# An antibody Fv against a YCII-related domain-containing protein

The target is a YCII-related domain-containing protein from Pseudomonadota: MTRWVVIFDDNPEMLDVRRKSGAQHLDYLRANSTKILIGGGLRNAPGEPFVGGLWVVEADGRDEIVKLVENDPYYHPEFRSFKILTWGKALEDRTTTL

The starting Fv, with heavy (H:) and light (L:) chains each numbered sequentially: VH: EVQLQQSGTVLARPGASVKMSCEASGYNFILQSIHWVKQRPGQGLEWIGAILPRNDFTSYIQKFKGKAKLTAVTSTTSVYMELSSLTNEDSAVYYCTLLVVSEQNFYWGQGTLVTVSA VL: EIVLTQSPVTLSVTPGDSVSLSCRASRDVGINFHWFQQTSHESPRLLIKYVSIRNSGIPSRFSGSGSGTDFTLSINSVETEDFGMYFCQQTKFRPWTFGGGTKLEIK

Predicted complex (target, then binder):
Amino acid sequence: MTRWVVIFDDNPEMLDVRRKSGAQHLDYLRANSTKILIGGGLRNAPGEPFVGGLWVVEADGRDEIVKLVENDPYYHPEFRSFKILTWGKALEDRTTTL
Amino acid sequence: EVQLQQSGTVLARPGASVKMSCEASGYNFILQSIHWVKQRPGQGLEWIGAILPRNDFTSYIQKFKGKAKLTAVTSTTSVYMELSSLTNEDSAVYYCTLLVVSEQNFYWGQGTLVTVSA
Amino acid sequence: EIVLTQSPVTLSVTPGDSVSLSCRASRDVGINFHWFQQTSHESPRLLIKYVSIRNSGIPSRFSGSGSGTDFTLSINSVETEDFGMYFCQQTKFRPWTFGGGTKLEIK
């Protein structure tokens, strides 16, 4: 089990998908919380429209994460791209609650 | 191999509706949008709209809102376009087309000819 | 809506000539820009994808260049099968839009 980050980059049309599928997306995050440890939306500043998203994920490999992305109600191949990177805490003994 | 197979030629009268199909194969159907394009004889290409079967998300260019309706049937990996209130201006070849984003590739159906005449 | 303006409208050449077709976008479309050929009564055939990447099976005499709003399709030494219509397309923003076309015809 390795820790990863998924960084989503959205074009403006993604806002329509968010409006249509927001509740289903939240249900999806809850259902997959053992893998998608925390997820959130990205904005350029408070109050601005969403421009992407970020997930912290624990998974065995990139293929598992791609399936998690593809099964998300927010999935749209033309409005949203994503990058999958491994991620580790710089201070390994540091913990915090968000 | 990715293939898009479209339904055959349609002859229709003004005021009627037509429903045409695009059967897709060779990729994961629910993960890519199918787009529709109109071409009148001797004219350029005009984008109509698209559907993503994963969640039935649709987009249409303004002039086709209320005119075209896109639906997807996952069990047959098919997309349908219904054109309503047909006029002579609807006489065209209609293509379905597909961008498989991960391959950076486009695929086109062979087209469906619609002829509207009194 | 992004307007794509192709020029020239018609290009008359002799086989063996080298030609360039132009397409200008009304806004920056980045690399989401493609060239198609349509000969006769067939569906459009993808030639060049993402500005400059030749599609599989496309002869090396076809090449694409440009950036942002100005794009060029080059055909080095036109062959008889190359005559027909050429369309540019942008896919950065919906609605997807096409240029009006350039007809490549025999002189």

All structures and binding effects described here are predicted by a model, and none is an experimental observation.

Variant 1. H:R54K/L:R54S/L:F93R is predicted to boost binding greatly and becomes the incumbent, the design on which further replacements are made. In CDR-H2, H:R54 hydrogen-bonds to the target backbone at E70 and N71. Lysine bonds to the D72 backbone instead, keeps the packing against N71 and adds Y75. In CDR-L3, L:R93 rests on target P12, where phenylalanine only grazed E13. L:54 lies outside the interface, so the other two replacements are the likelier contributors.

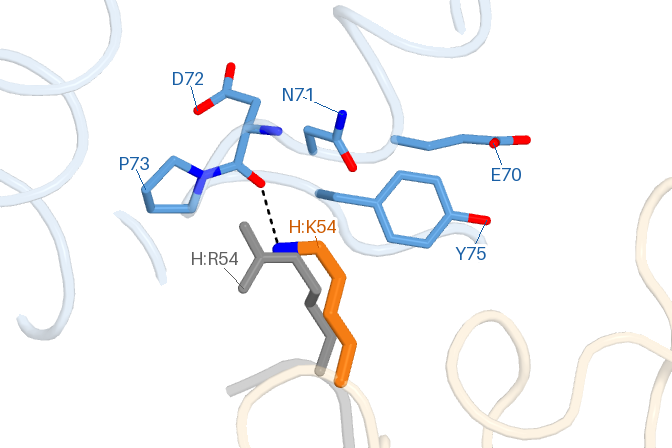
H:R54K beside target E70, N71, D72 and Y75, with the old side chain gray, the new one orange and target residues blue. These views use one predicted model apiece and draw its polar contacts as dashes; a bond that most other predictions lack is treated as absent in the text.

Variant 2. H:L99F/L:K92I/L:R94N is predicted to be severely damaging. No reliable binding pose emerges. In the incumbent, H:L99 and L:K92 are marginal contacts, whereas L:R94 forms a salt bridge with target E78, lies against F79 and makes a backbone hydrogen bond to E13. Its replacement is a suspect, but is not isolated.

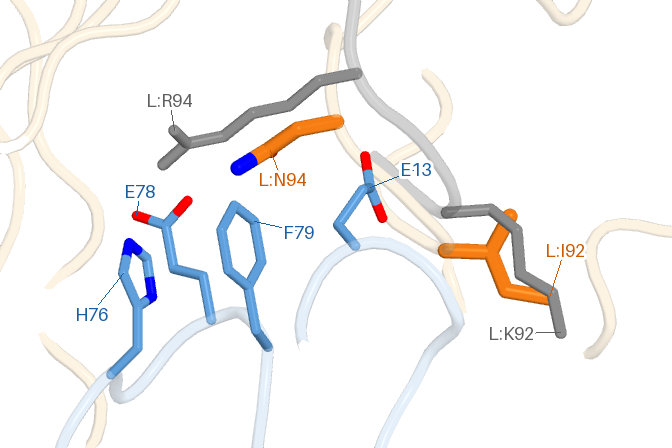
L:R94N/L:K92I laid onto the incumbent's pose, near target E13, H76, E78 and F79.

Variant 3. H:L31F/H:F57D/L:R93N is predicted to diminish binding sharply. The complex cannot be modelled with confidence. H:F57 normally sits among target D16, V17, H76 and F79, where aspartate would remove a broad nonpolar surface and bring negative charge near D16. The packing of H:L31 on target E70 and Y75 is also at risk.

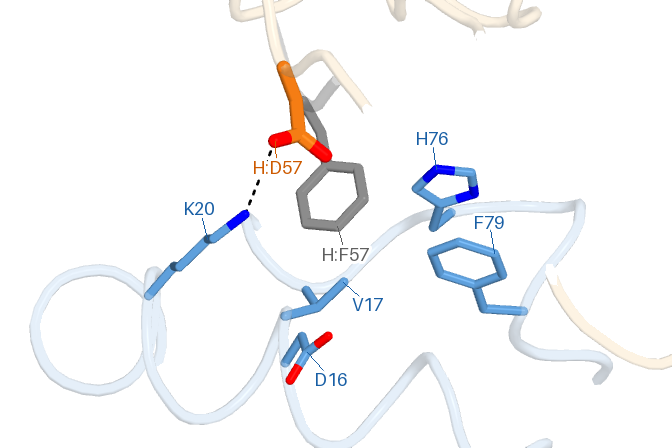
H:F57D with target D16, V17, K20, H76 and F79.

Variant 4. H:S33Y/H:L52D/H:D56E is predicted to be highly damaging. Its placement is uncertain, so only the old contacts offer clues. H:L52 covers target Y75, H76 and P77, a run of rings poorly suited to a carboxylate. Tyrosine may also crowd the spot where H:S33 just reaches target H76 and E78.

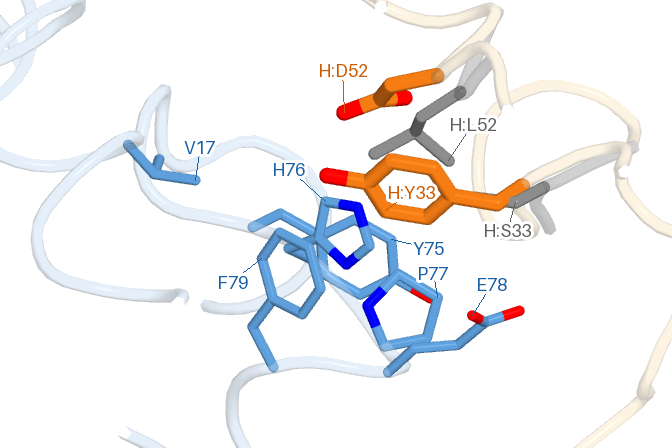
H:S33Y/H:L52D laid onto the incumbent's pose, near target Y75, H76, P77 and E78.

Variant 5. For H:L31F/H:D56W/H:V101M, predicted binding is greatly diminished. No dependable pose is found. All three side chains grow, where the originals meet target E70 and Y75, the edge of K20, and P77, respectively. Crowding is a plausible cause.

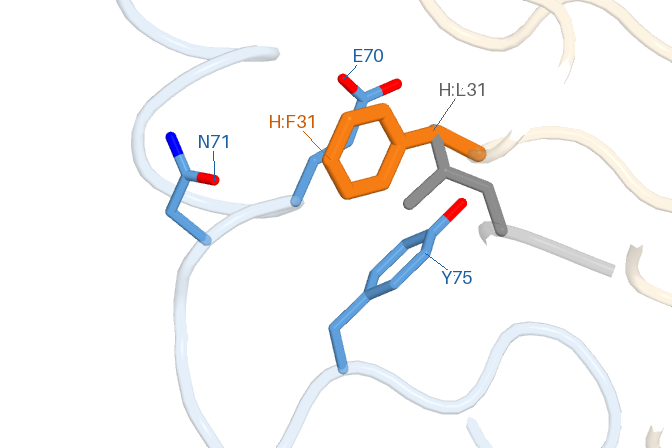
H:L31F with target E70, N71 and Y75.

Variant 6. H:I30K/H:S33V/L:I31N is predicted to be advantageous and becomes the incumbent. In CDR-H1, H:V33 packs against target P77 and E78, turning serine's glancing approach into a real contact. A small nonpolar group suits the proline ring and may explain the gain, since neither other position engages the target before or after.

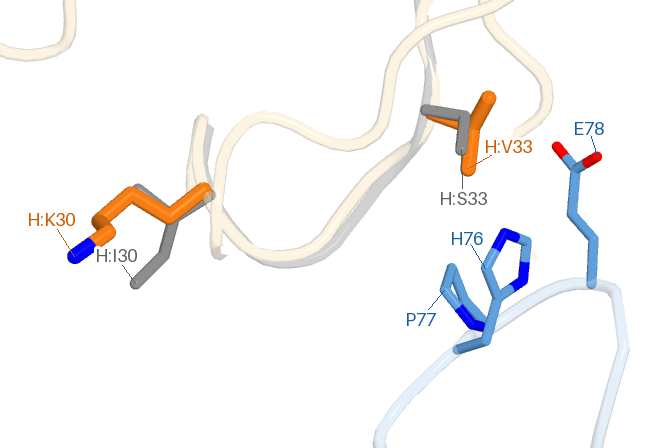
H:S33V/H:I30K with target H76, P77 and E78.

Variant 7. H:I34M/H:Q104K/L:V51A is predicted to be tolerated, with essentially no change, and is not kept. Neither the old nor the new residues make lasting contact with the target.

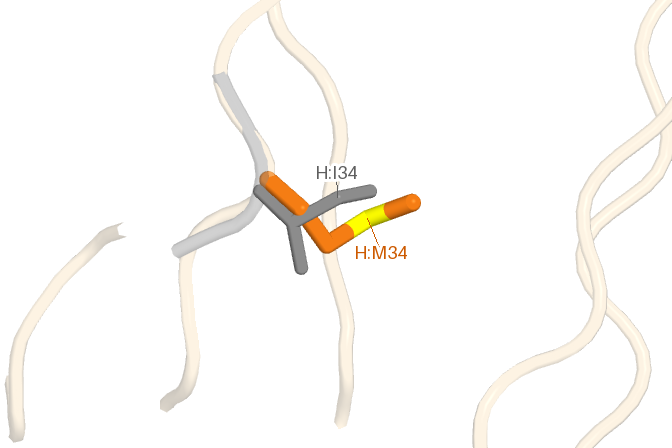
H:I34M, with no target residue close enough to draw.

Variant 8. H:H35K/H:L52W/H:D56Y is predicted to diminish binding. H:K35 converts a hydrogen bond with target E78 into a salt bridge, but H:W52 loses Y75 and H:Y56 leaves K20. The Fv shifts, and H:K54 gives up target N71, D72 and Y75. Fresh contacts, including those to target F82 and R62, apparently fail to compensate.

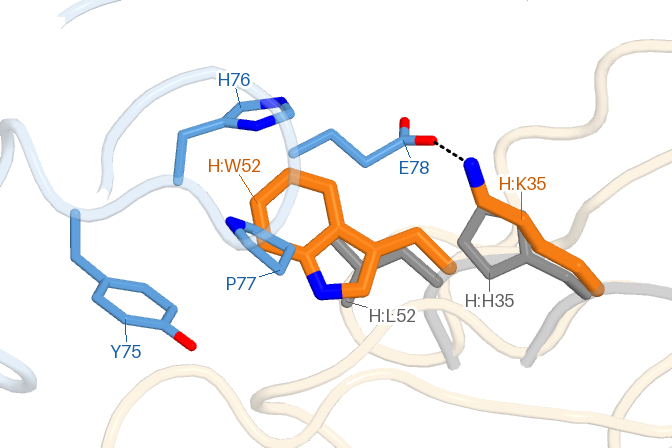
H:L52W/H:H35K near target Y75, H76, P77 and E78, with the old binder laid onto the new pose.

Variant 9. H:L31N/H:H35E/H:F57V is predicted to be strongly damaging. The model settles on no trustworthy complex. Glutamate would confront target E78 with a like charge where H:H35 offered a hydrogen bond, and the other replacements reduce nonpolar surface at two packing sites.

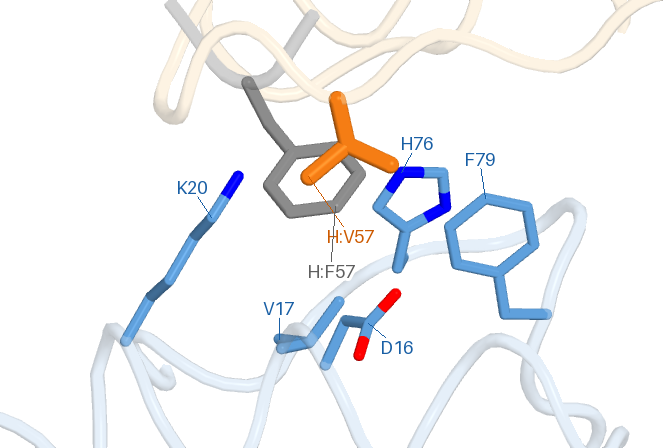
H:F57V with target D16, V17, K20, H76 and F79.

Variant 10. H:V33L/H:K54L/H:F57W is predicted to diminish binding steeply. The pose is unresolved. Leucine cannot reproduce the side-chain hydrogen bond from H:K54 to the target D72 backbone, and the larger residues at H:33 and H:57 may overfill their sites.

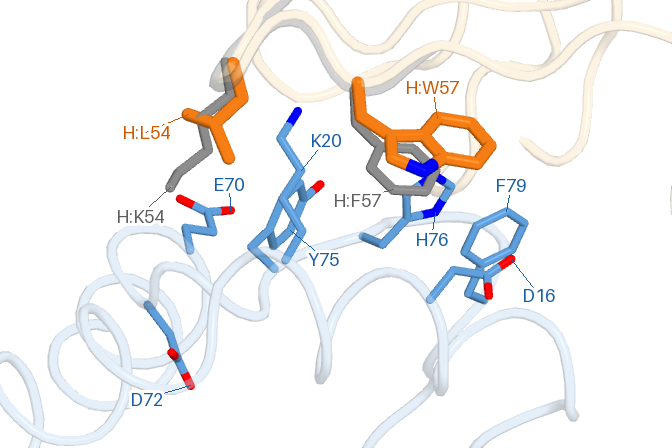
H:K54L/H:F57W laid onto the incumbent's pose, near target D16, K20, D72, Y75 and F79.

Variant 11. H:Q32F/H:V33H/H:K54L is predicted to be very damaging. Again no reliable geometry results. The amine that bonds to the target D72 backbone is gone, and a polar ring replaces the compact valine against target P77 and E78. Either could contribute.

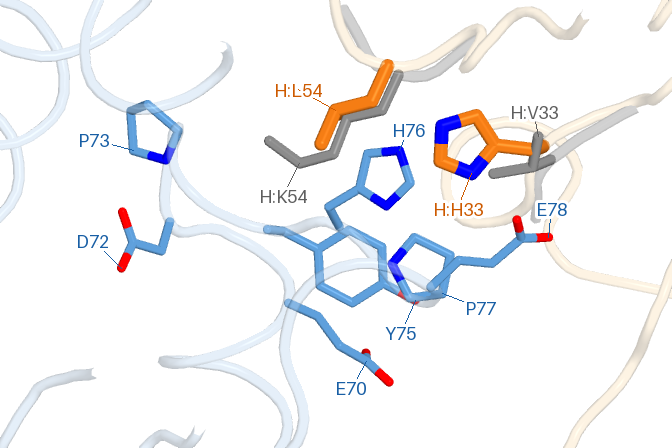
H:V33H/H:K54L laid onto the incumbent's pose, near target D72, Y75, P77 and E78.

Variant 12. With H:N55K/L:R93H/L:R94K, binding is predicted to diminish greatly. L:K94 still touches target E78 but lacks arginine's salt bridge and its contacts with E13 and F79, while L:H93 disengages. H:K55 gains a hydrogen bond to the target P73 backbone, yet the Fv moves, separating H:H35 from E78, H:L52 from Y75 and H:K54 from N71. The cost seems spread across the interface.

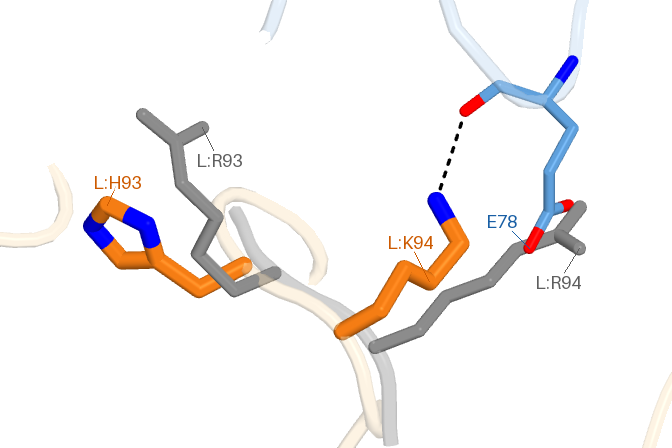
L:R94K/L:R93H near target E78, with the old binder laid onto the new pose.

Variant 13. H:V33T/H:K54N/L:R94K is predicted to be severely damaging. Here L:K94 retains all of arginine's contacts, which points toward the heavy chain. H:T33, valine's polar counterpart, only skims target P77 and E78. H:N54 bonds to the target E70 backbone but forfeits lysine's hold on N71, D72 and Y75.

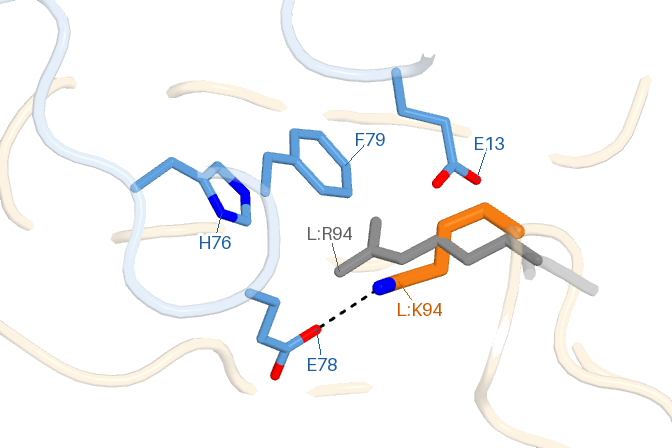
L:R94K with target E13, H76, E78 and F79.

Variant 14. H:L31F/H:V33F/L:R93K is predicted to diminish binding sharply. Both phenylalanines preserve their predecessors' contacts, and L:93 stays marginal. The loss appears at the unchanged H:F57, which parts from target D16, V17 and K20. Added bulk in CDR-H1 may prevent CDR-H2 from seating against that helix.

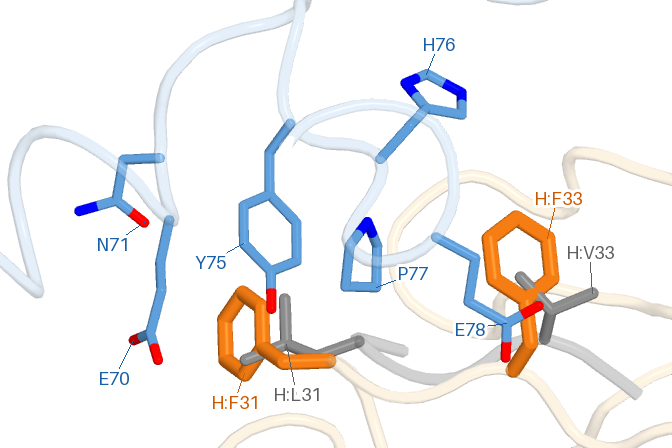
H:L31F/H:V33F with target E70, Y75, P77 and E78.

Variant 15. H:T58I/H:Q104K/L:N32K is predicted to boost binding and becomes the incumbent. None of these positions contacts the target steadily, before or after, although H:N55 gains a backbone hydrogen bond to target K20. Loop adjustment or attraction to this acidic site is conceivable, but direct contacts do not explain the gain.

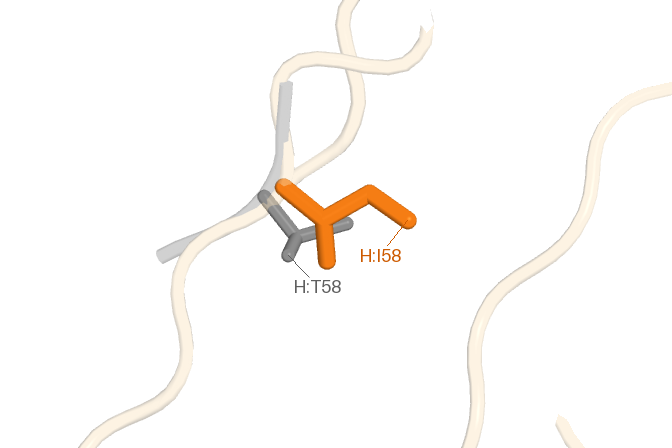
H:T58I, with no target residue near enough to be shown.

Variant 16. H:K54P/H:F57I/L:R94I is predicted to be highly damaging. The Fv cannot be placed reliably. It loses at once the donor to the target D72 backbone, the aromatic ring against V17 and F79, and a charged partner for E78. Proline may also distort CDR-H2.

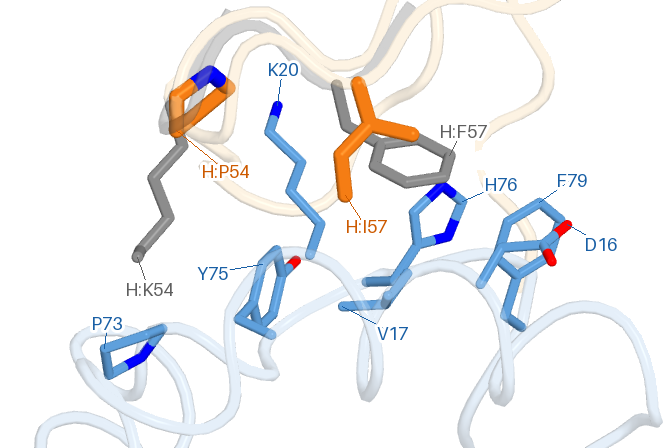
H:F57I/H:K54P laid onto the incumbent's pose, near target D16, V17, K20, Y75 and F79.

Variant 17. H:Q32H/L:R93T/L:R94E is predicted to be tolerated, about level with the incumbent, which stays. L:E94 puts a like charge near target E78, yet keeps the backbone hydrogen bond to E13 and the packing on F79. L:T93 leaves target P12, H:H32 remains peripheral, and H:H35 gains packing against E78. The salt bridge thus appears dispensable, at least in this combination.

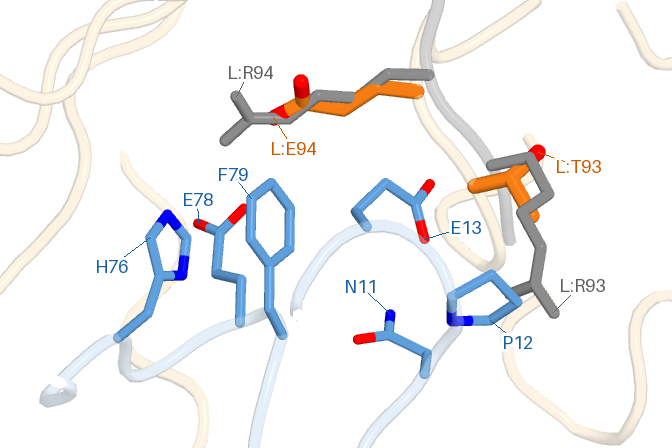
L:R94E/L:R93T with target P12, E13, E78 and F79.

Variant 18. H:L31K/L:R93S/L:R94F is predicted to be damaging. H:K31 keeps leucine's contacts and adds a salt bridge to target E70, while L:S93 loses P12 and L:F94 loses the bridge to E78. CDR-H2 also changes partners: H:K54 bonds to target N71 instead of D72, and H:N55 to Y75 instead of K20. The new charge pair seemingly cannot offset these changes.

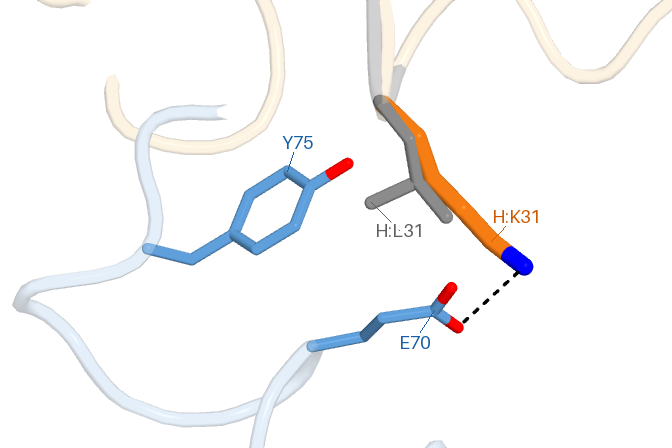
H:L31K with target E70 and Y75.

The best design is variant 15, which also carries the replacements of variants 1 and 6 and is predicted to bind far better than the starting Fv: VH: EVQLQQSGTVLARPGASVKMSCEASGYNFKLQVIHWVKQRPGQGLEWIGAILPKNDFISYIQKFKGKAKLTAVTSTTSVYMELSSLTNEDSAVYYCTLLVVSEKNFYWGQGTLVTVSA VL: EIVLTQSPVTLSVTPGDSVSLSCRASRDVGNKFHWFQQTSHESPRLLIKYVSISNSGIPSRFSGSGSGTDFTLSINSVETEDFGMYFCQQTKRRPWTFGGGTKLEIK

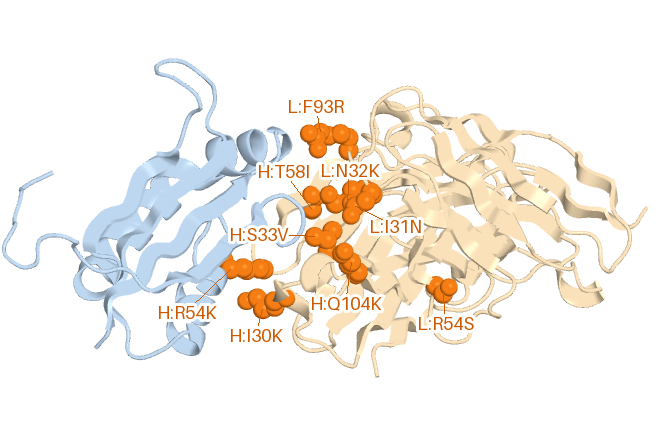
The final complex, with the target pale blue, the binder pale orange and side chains that differ from the start as orange spheres.

The predictions favor a binder that fits closely around the target's E70 to F79 stretch while reaching the helix from P12 to K20. Modest aliphatic side chains suit the centre: H:L31 against target E70 and Y75, H:V33 against P77 and E78, H:L52 across Y75 to P77, and H:V101 beside E78. H:F57 spans the helix and target F79, and no variant replacing it yields a reliable pose.

The favored polar contacts run from H:K54 to the target D72 backbone, from H:H35 to E78, and from the backbones of H:N55 and H:D56 to K20. In the light chain, L:R93 covers target P12 and L:R94 meets E13, E78 and F79, although threonine and glutamate are tolerated there in one combination.

The predictions argue against extra bulk at H:31, H:33 and H:52, polar replacements for H:V33, acids at H:35, H:52 and H:57, and shorter, uncharged residues at H:54. They also disfavor gaining a salt bridge at the expense of the CDR-H2 contacts. Because every variant combines replacements, these preferences for individual positions remain inferences.